The chemical problem at this site is to cover a nonpolar patch of leucine, valine and tyrosine side chains while satisfying the charged residues and exposed backbone around it. The target is a type II toxin-antitoxin system VapC family toxin from Caldicellulosiruptor, and the binder is an antibody Fv. All structures and binding effects described here are computed predictions, not laboratory measurements.

Target sequence: MRKNNKKILKLIDANVILRFLLNDIAELNQIAKEIIKNNEVLILNEVVAEIVYVLEKVYKVERKNICNTLIKLFNHPNIFVQDLEMLTEAFKFYADKSIDFVDAILVAQNKCKGYTVYTFDKKLEKHLHS

Starting Fv: VH: QVQLVQSGAEVKKPGSSVKVSCKSSGGDSDGQNISWVRQAPGQGLDWMGGILTKFDNAAYAQKFQGRVTISADIFSNTAYMELNSLTSEDTAVYFCARMRAYDINYYFDVWGQGTTVTVSS VL: QSALTQPPAVSGTPGQRVTISCSGSDSKYANIDINWYQQFPGTAPKLLIYSNNKRPSVVPDRFSGSKSGTSASLAISGLQSEDEAEYYCAAGGGFPEEIVFGGGTQLTVL

Here is the predicted structure of the unmutated complex.
């Protein structure tokens, strides 16, 4: 097994990803395409959550379509996320349940990483491992 | 340059349905967002609805809610508008148009040639 | 009746400047961009102006747009006989908001 040098990733904000996905503002879409084409970029969990929020609340995109589109995006060779397995699990709960995406992340962290989650939300407690 | 090419003219009987296609071709034609606009003879433009194609997410004008279905096939770059329960008042030219935005406000920069739908008994 | 009111007809002579008005009936139109479309008989509409005053590069600069409050205006300077067409304003809300067209204005070049 070879030691690798640490990848130098550049951070990308929600709006650049949104312009890339929506393909509605021609100049910004082209700039976003060039950024992603020419760079290895990291989408932080909080930026994923912002993208989900905007697509659902502003653009009224259905949850399953948000999930399918973002999973395809994360397969792009230049796009990296902090924990793809955790995010994939979060999307399953988000698409199929009445919980918001941030709560779905908490459930996914509990299931994938074994974190204890404290909450007052009875709906959230039903999905958590003790 | 992107072009929108629509299916040919249709003659329909009252109570039937029509499905009009709109194919995006040329240039960077992948994933175009599409609206549908109709124009009855001697009348103005009437927005029917639109679709964010990459998300398969459609929205409809209240006037057409329940009768119209807008869909897209991203693999063929083709959008569809299906209108059900046709009456003679649905006789019109049906246009597709590409939705672009400046900031959050949408405009239609490329239009299809139009599809004439005639509803008569 | 449309929430965007246009005069049904305007006319001018070659070389003149004409304007076509577009008035929103609701105060919300002060914060919604207006677009303008040109349509010749038997053809599809064509974009002239977007975002109140922006012009696609293929549109001649004698077409201009402006907006103040709930009122917008399309101006055509150096009027030409080939400008005889129907002109529509439209309110371009964000998706999935309903798009509204004005009733249209027939421009006649005398």
């Amino acid at each position: 097994m070879r030691k690798n040098n640490k990848k130098i990733l550049k951070l990308i904000d929600a709006n650049v990803i949104l312009r890339f996905l929506l393909n509605d503002i021609a100049e910004l879409n082209q700039i976003a395409k060039e950024i992603i084409k020419n760079n290895e970029v990291l989408i932080l969990n909080e930026v994923v959550a912002e993208i989900v929020y905007v697509l659902e609340k502003v653009y009224k995109v259905e949850r399953k379509n948000i999930c399918n589109t973002l999973i395809k995006l994360f397969n792009h060779p230049n796009i990296f996320v902090q924990d793809l397995e955790m995010l994939t699990e979060a999307f399953k709960f988000y698409a199929d349940k009445s919980i918001d995406f941030v709560d779905a992340i908490l459930v996914a962290q509990n299931k994938c990483k074994g974190y204890t989650v404290y909450t007052f939300d009875k709906k959230l407690e039903k999905h958590l491992h003790s | 340059q992107v072009q929108l090419v629509q299916s040919g003219a249709e003659v329909k009987k009252p109570g039937s349905s029509v499905k009009v296609s709109c194919k995006s071709s040329g240039g960077d034609s992948d994933g175009q967002n599409i609206s549908w606009v109709r124009q009855a003879p001697g009348q103005g433009l009437d927005w029917m609805g639109g679709i964010l194609t990459k998300f398969d997410n459609a929205a409809y004008a209240q006037k057409f809610q329940g009768r119209v279905t807008i869909s897209a096939d991203i693999f063929s770059n083709t959008a569809y508008m299906e209108l059900n329960s046709l009456t003679s008042e649905d006789t019109a030219v049906y246009f597709c148009a590409r939705m672009r935005a400046y900031d959050i406000n949408y405009y239609f920069d490329v239009w299809g040639q139009g599809t004439t739908v005639t509803v008569s008994s | 009746q449309s929430a965007l009111t246009q005069p049904p007809a305007v006319s001018g002579t070659p070389g003149q400047r004409v304007t076509i008005s577009c008035s929103g009936s609701d105060s919300k139109y002060a914060n919604i961009d207006i677009n303008w479309y040109q349509q010749f008989p038997g053809t599809a509409p064509k974009l002239l102006i977007y975002s109140n005053n922006k012009r696609p590069s293929v549109v001649p600069d004698r077409f201009s747009g402006s907006k103040s409050g709930t009122s917008a205006s399309l101006a055509i300077s150096g009027l030409q006989s080939e400008d005889e067409a129907e002109y529509y304003c439209a309110a371009g809300g964000g998706f999935p908001e309903e798009i509204v067209f004005g009733g249209g204005t027939q421009l006649t070049v005398l």

Binder residues carry the prefix H: (heavy chain) or L: (light chain), and unprefixed residues belong to the target. Numbering is sequential along each chain. Each mutant is made from and compared with the template, the best design so far.

## Mutant 1

H:Asp103 to Thr alters a CDR-H3 residue that only grazes Arg19 and Ile25. Once this replacement is introduced, the Fv is predicted to bind about as tightly as before, and the template stands. Threonine makes the same marginal contacts, suggesting that the charge here matters little.

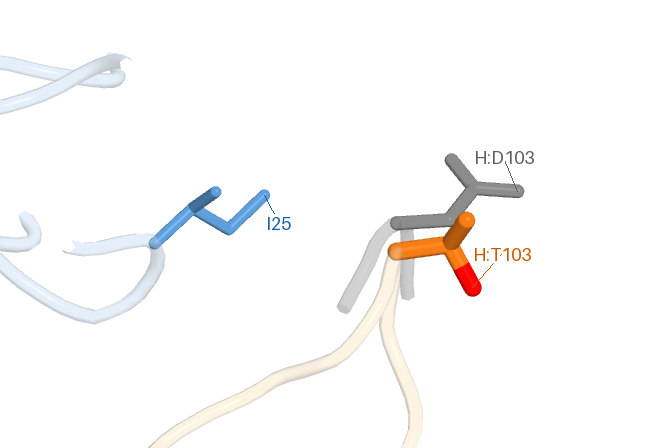
H:Asp103 to Thr beside Ile25, with the old side chain in gray, the new one in orange and the target in blue. Dashes in these pictures mark polar contacts in a single prediction; some don't hold up in repeat predictions, and the text doesn't count them.

## Mutant 2

H:Thr53 to Ala and H:Asn57 to Gln both lie in CDR-H2. The threonine has no stable target contact, while the asparagine hydrogen-bonds to the Tyr59 backbone and rests against Val61. Put simply, the pair makes the modelled Fv stick far more tightly, and it becomes the template.

H:Ala53 likewise has no stable contact. H:Gln57 still meets Val61 but now hydrogen-bonds to Asn65 and the Glu62 backbone. Its extra methylene plausibly brings the amide to better partners, although this mutant cannot separate the two replacements.

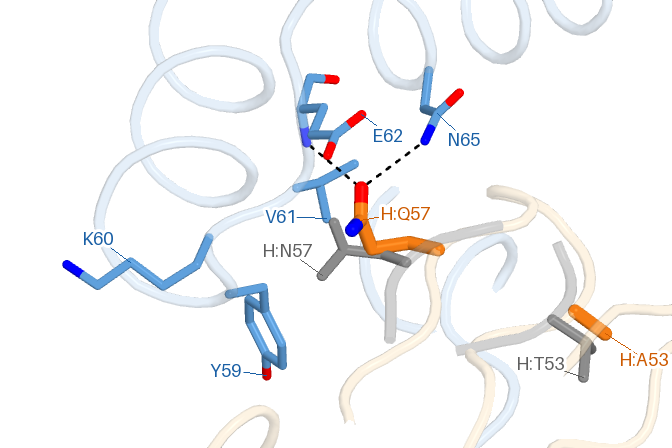
H:Asn57 to Gln and H:Thr53 to Ala, with Tyr59, Val61, Glu62 and Asn65.

## Mutant 3

H:Phe55 to Leu exchanges a CDR-H2 ring that lies against the target's Leu21, Leu22, Leu55, Val61 and Thr69; a backbone hydrogen bond also links this position to Asn65. Following the replacement, the target is expected to be bound better than by the template, and the leucine is kept.

H:Leu55 retains the target leucines and Thr69 but gives up Val61 and Asn65. The shorter contact list does not explain the gain; perhaps a smaller aliphatic group fits this patch with less strain.

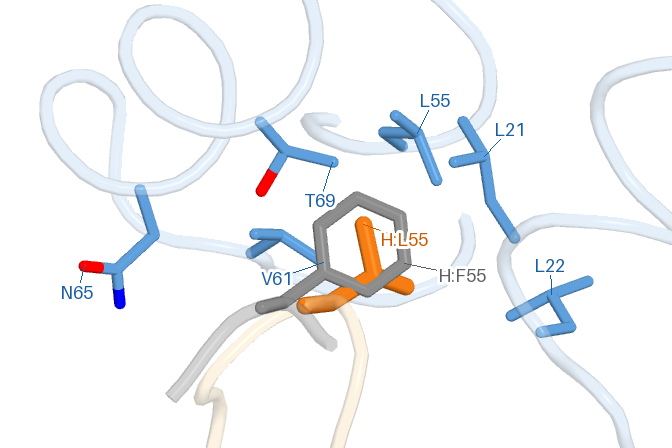
H:Phe55 to Leu among the target's Leu21, Leu22, Leu55, Val61 and Thr69.

## Mutant 4

H:Gln57 to Asn shortens the side chain that reaches Val61, Glu62 and Asn65. Once this reversal is introduced, the Fv becomes a weaker binder in the prediction, so glutamine stays. Asparagine keeps Val61 but returns to the Tyr59 backbone. This isolates a benefit of glutamine, probably its reach to Glu62 and Asn65.

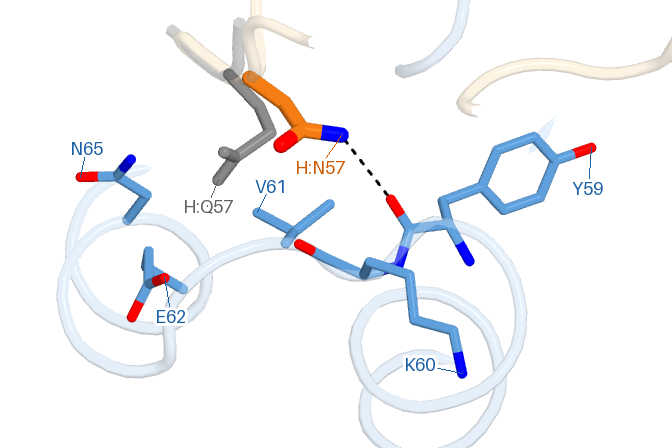
H:Gln57 to Asn, with Tyr59, Val61, Glu62 and Asn65.

## Mutant 5

H:Asp30 to Phe in CDR-H1 accompanies H:Leu55 to Ile. The aspartate makes a backbone hydrogen bond to Asn23, and the leucine contacts the target's Leu21, Leu22, Leu55 and Thr69. In short, these replacements are predicted to make the Fv stick far less tightly, and both are dropped.

H:Phe30 preserves the backbone bond. H:Ile55 trades the target's Leu55 and Thr69 for Val61, and neighbouring H:Lys54 loses Leu21. Branching next to the backbone may seat the loop poorly, though the phenylalanine could also contribute.

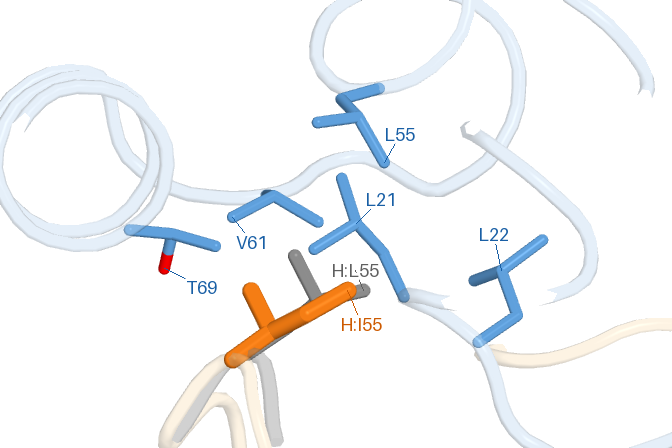
H:Leu55 to Ile, with the target's Leu21, Leu22, Leu55, Val61 and Thr69.

## Mutant 6

H:Asp56 to Ser is paired with L:Phe95 to Trp in CDR-L3. The aspartate has a backbone hydrogen bond to Asn65, and the phenylalanine merely brushes Val58 and Tyr59. Following these replacements, the target is computed to be bound better than by the template, and both are carried forward.

H:Ser56 keeps the same bond, while L:Trp95 lies against Tyr59 and hydrogen-bonds to its backbone. The larger ring and its NH donor offer a likely explanation, but removing the aspartate's charge may help too.

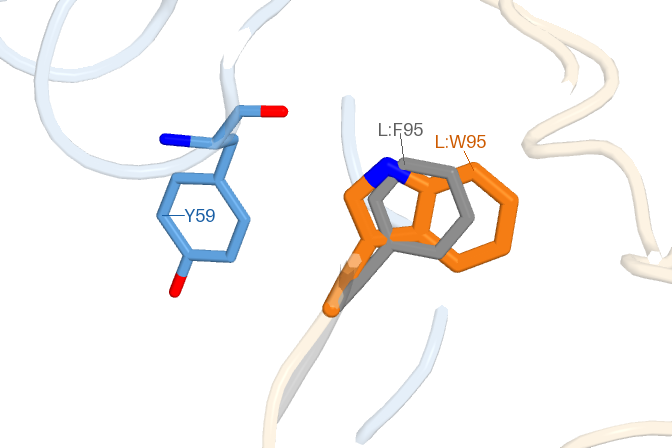
L:Phe95 to Trp beside Tyr59.

## Mutant 7

H:Asp103 to Gln places a longer, neutral side chain where aspartate skims Arg19 and Ile25. Put simply, the modelled Fv sticks much as before, and the template is unchanged. Glutamine only brushes Ile25, so its added length apparently finds no useful partner.

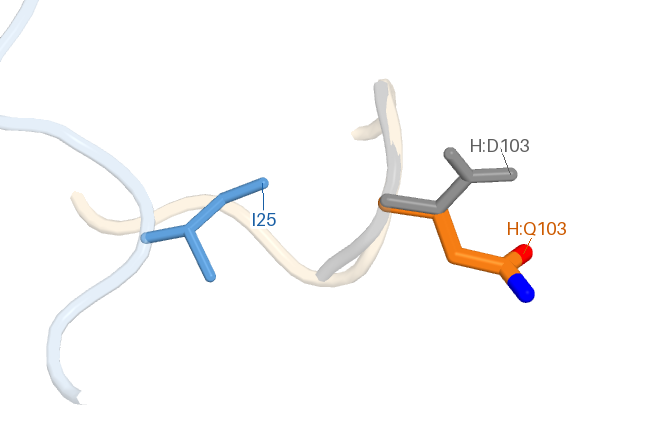
H:Asp103 to Gln beside Ile25.

## Mutant 8

H:Leu55 to Gly is combined with H:Tyr106 to Lys. In this template the leucine contacts the target's Leu21, Leu55 and Thr69, while the CDR-H3 tyrosine leans on Asp24 and hydrogen-bonds to it. Following both replacements, predicted binding is far worse than the template's, and neither is kept.

The Fv cannot be placed reliably on the target, so its new contacts are unknown. Removing a nonpolar anchor and the tyrosine ring together may undermine both loops, but their shares cannot be separated.

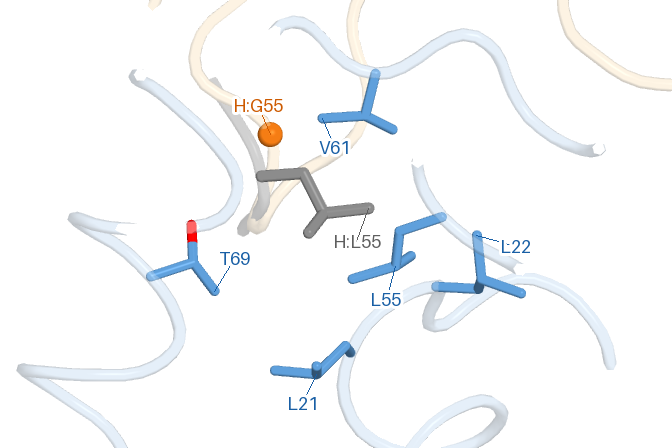
H:Leu55 to Gly, with the mutant overlaid on the template's pose near the target's Leu21, Leu22, Leu55, Val61 and Thr69.

## Mutant 9

H:Gln57 to Asn and L:Trp95 to Phe restore two starting residues. The glutamine engages Val61, Glu62 and Asn65, and the tryptophan engages Tyr59. Once both are reverted, the Fv is predicted to become a far weaker binder, and the template stands.

H:Asn57 again meets Val61 and the Tyr59 backbone, while L:Phe95 only skims Val58 and Tyr59. The loss exceeds that in mutant 4, which suggests a contribution from tryptophan, although the templates differ.

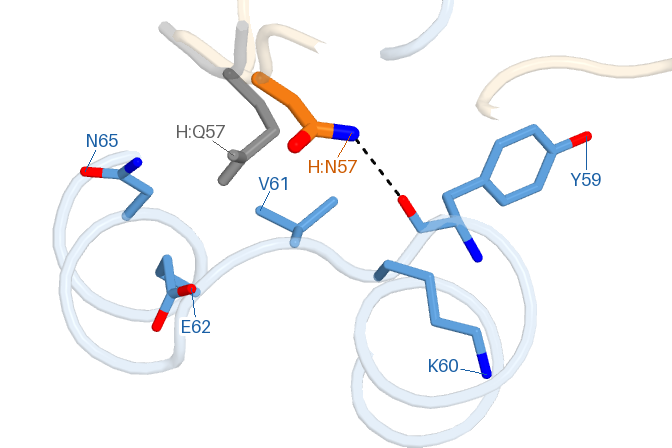
H:Gln57 to Asn near Tyr59, Val61, Glu62 and Asn65.

## Mutant 10

L:Trp95 to Arg substitutes a flexible cation for the ring that contacts Tyr59 and bonds to its backbone. In plain terms, arginine makes the modelled Fv stick less tightly, so tryptophan stays. L:Arg95 finds no lasting contact, and L:Pro96 loses Lys60. Length and hydrogen-bond donors alone seem unable to replace the indole.

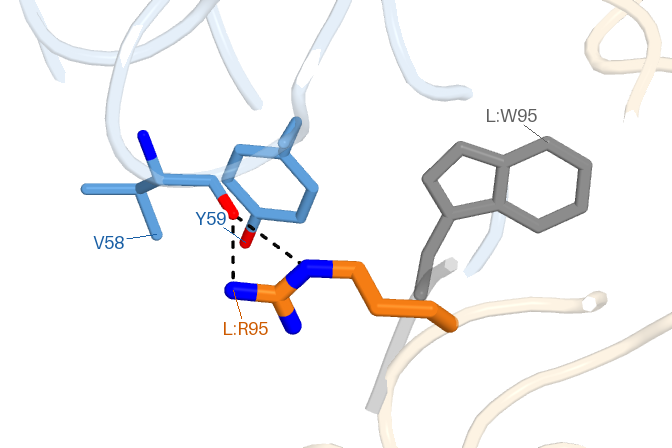
L:Trp95 to Arg, with Val58 and Tyr59.

## Mutant 11

H:Lys54 to Val alters a residue that touches Leu21, hydrogen-bonds to the Phe20 backbone and makes a backbone hydrogen bond to Thr69. Following this replacement, the target is expected to be bound about as well as by the template, which is retained. Valine keeps only Leu21. The lost bonds may bring little net benefit, or nonpolar contact may compensate.

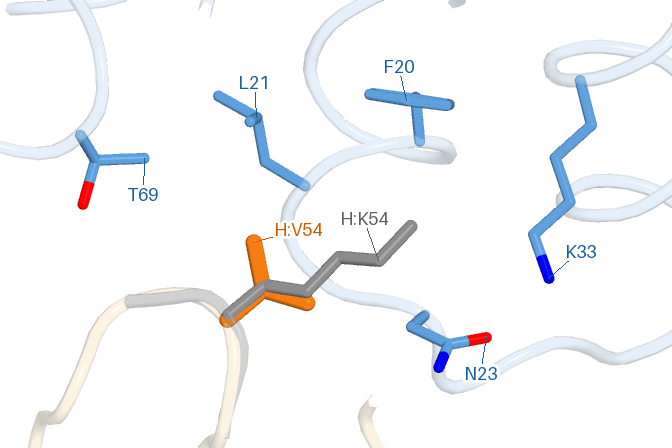
H:Lys54 to Val, with Phe20, Leu21 and Thr69.

## Mutant 12

H:Asp103 to Asn removes the charge but keeps the shape of the residue loosely adjoining Arg19 and Ile25. Once it is introduced, predicted binding is neither appreciably tighter nor weaker, and aspartate stays. The same faint contacts persist, consistent with a peripheral position.

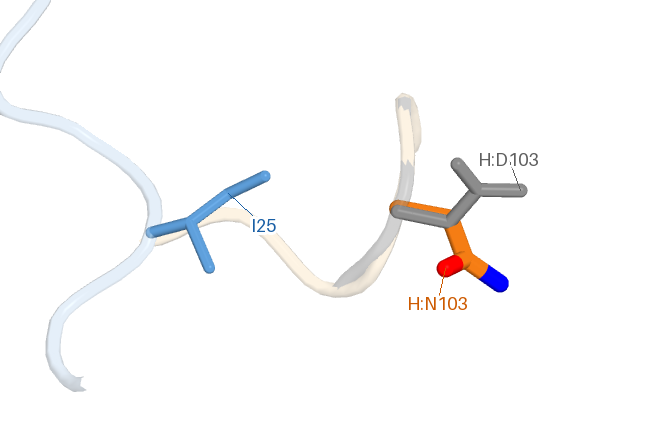
H:Asp103 to Asn beside Ile25.

## Mutant 13

L:Trp95 to Ser puts a small polar group in place of the ring against Tyr59. Put simply, serine is predicted to make the Fv stick less tightly, and it is not adopted. Like arginine, it has no persistent contact, and L:Pro96 again loses Lys60. The indole probably helps hold this loop against the target.

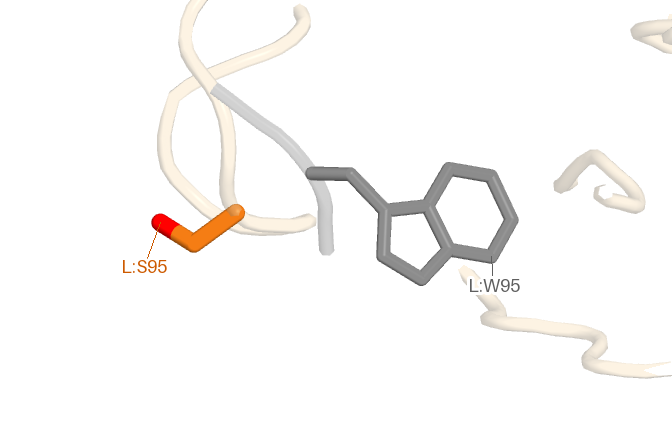
L:Trp95 to Ser, with the template overlaid on the mutant's pose and no target residue near enough to draw.

## Mutant 14

H:Asn33 to Tyr accompanies H:Leu55 to Ile. The CDR-H1 asparagine hydrogen-bonds to the backbone of Leu22 and Asn23, and the leucine contacts the target's Leu21, Leu55 and Thr69. Following these replacements, the target is expected to be bound far worse than by the template, and both are discarded.

H:Tyr33 keeps the Leu22 bond and lies against Leu22 and Asp24, while H:Arg100 takes over bonding to the Asn23 backbone. H:Ile55 touches only Val61. Together with mutant 5, this points to a poor fit for isoleucine, though it is never tested alone.

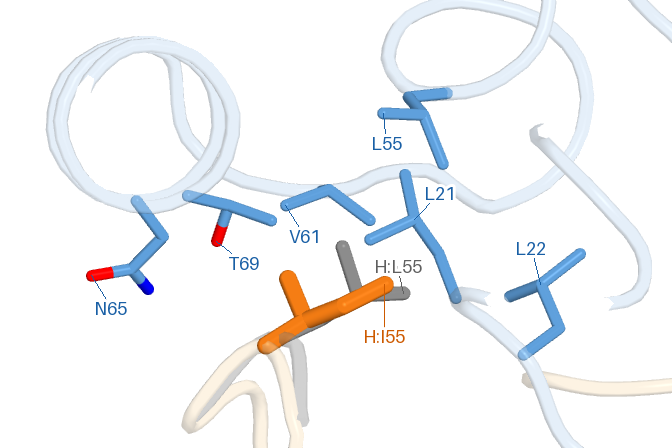
H:Leu55 to Ile among the target's Leu21, Leu22, Leu55, Val61 and Thr69.

## The final design and the target's preferences

The best design is mutant 6, predicted to bind far better than the start and with a confidently modelled interface. It carries H:Thr53 to Ala, H:Phe55 to Leu, H:Asp56 to Ser, H:Asn57 to Gln and L:Phe95 to Trp.

Final Fv: VH: QVQLVQSGAEVKKPGSSVKVSCKSSGGDSDGQNISWVRQAPGQGLDWMGGILAKLSQAAYAQKFQGRVTISADIFSNTAYMELNSLTSEDTAVYFCARMRAYDINYYFDVWGQGTTVTVSS VL: QSALTQPPAVSGTPGQRVTISCSGSDSKYANIDINWYQQFPGTAPKLLIYSNNKRPSVVPDRFSGSKSGTSASLAISGLQSEDEAEYYCAAGGGWPEEIVFGGGTQLTVL

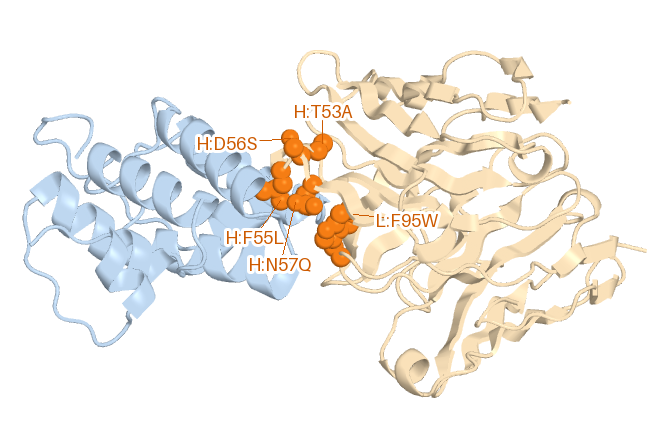
The final complex, with the target in pale blue, the binder in pale orange and side chains that differ from the start as orange spheres.

The predictions favor leucine at H:55 for the nonpolar patch around Leu21, glutamine at H:57 to reach Glu62 and Asn65, and tryptophan at L:95 to offer Tyr59 both a ring and a donor. Contacts retained from the start complete the interface: H:Asp28 forms a salt bridge with Lys33, CDR-H1 hydrogen-bonds to Leu22 and Asn23, H:Ala101 and H:Tyr106 hold Asp24, and L:Pro96 meets Lys60.

Predicted binding is indifferent to the polar replacements tried at H:103 and to valine at H:54. The predictions disfavor shortening H:57 to asparagine and placing arginine or serine at L:95. They also argue against isoleucine or glycine at H:55, phenylalanine at H:30, tyrosine at H:33 and lysine at H:106, although that evidence comes only from paired replacements.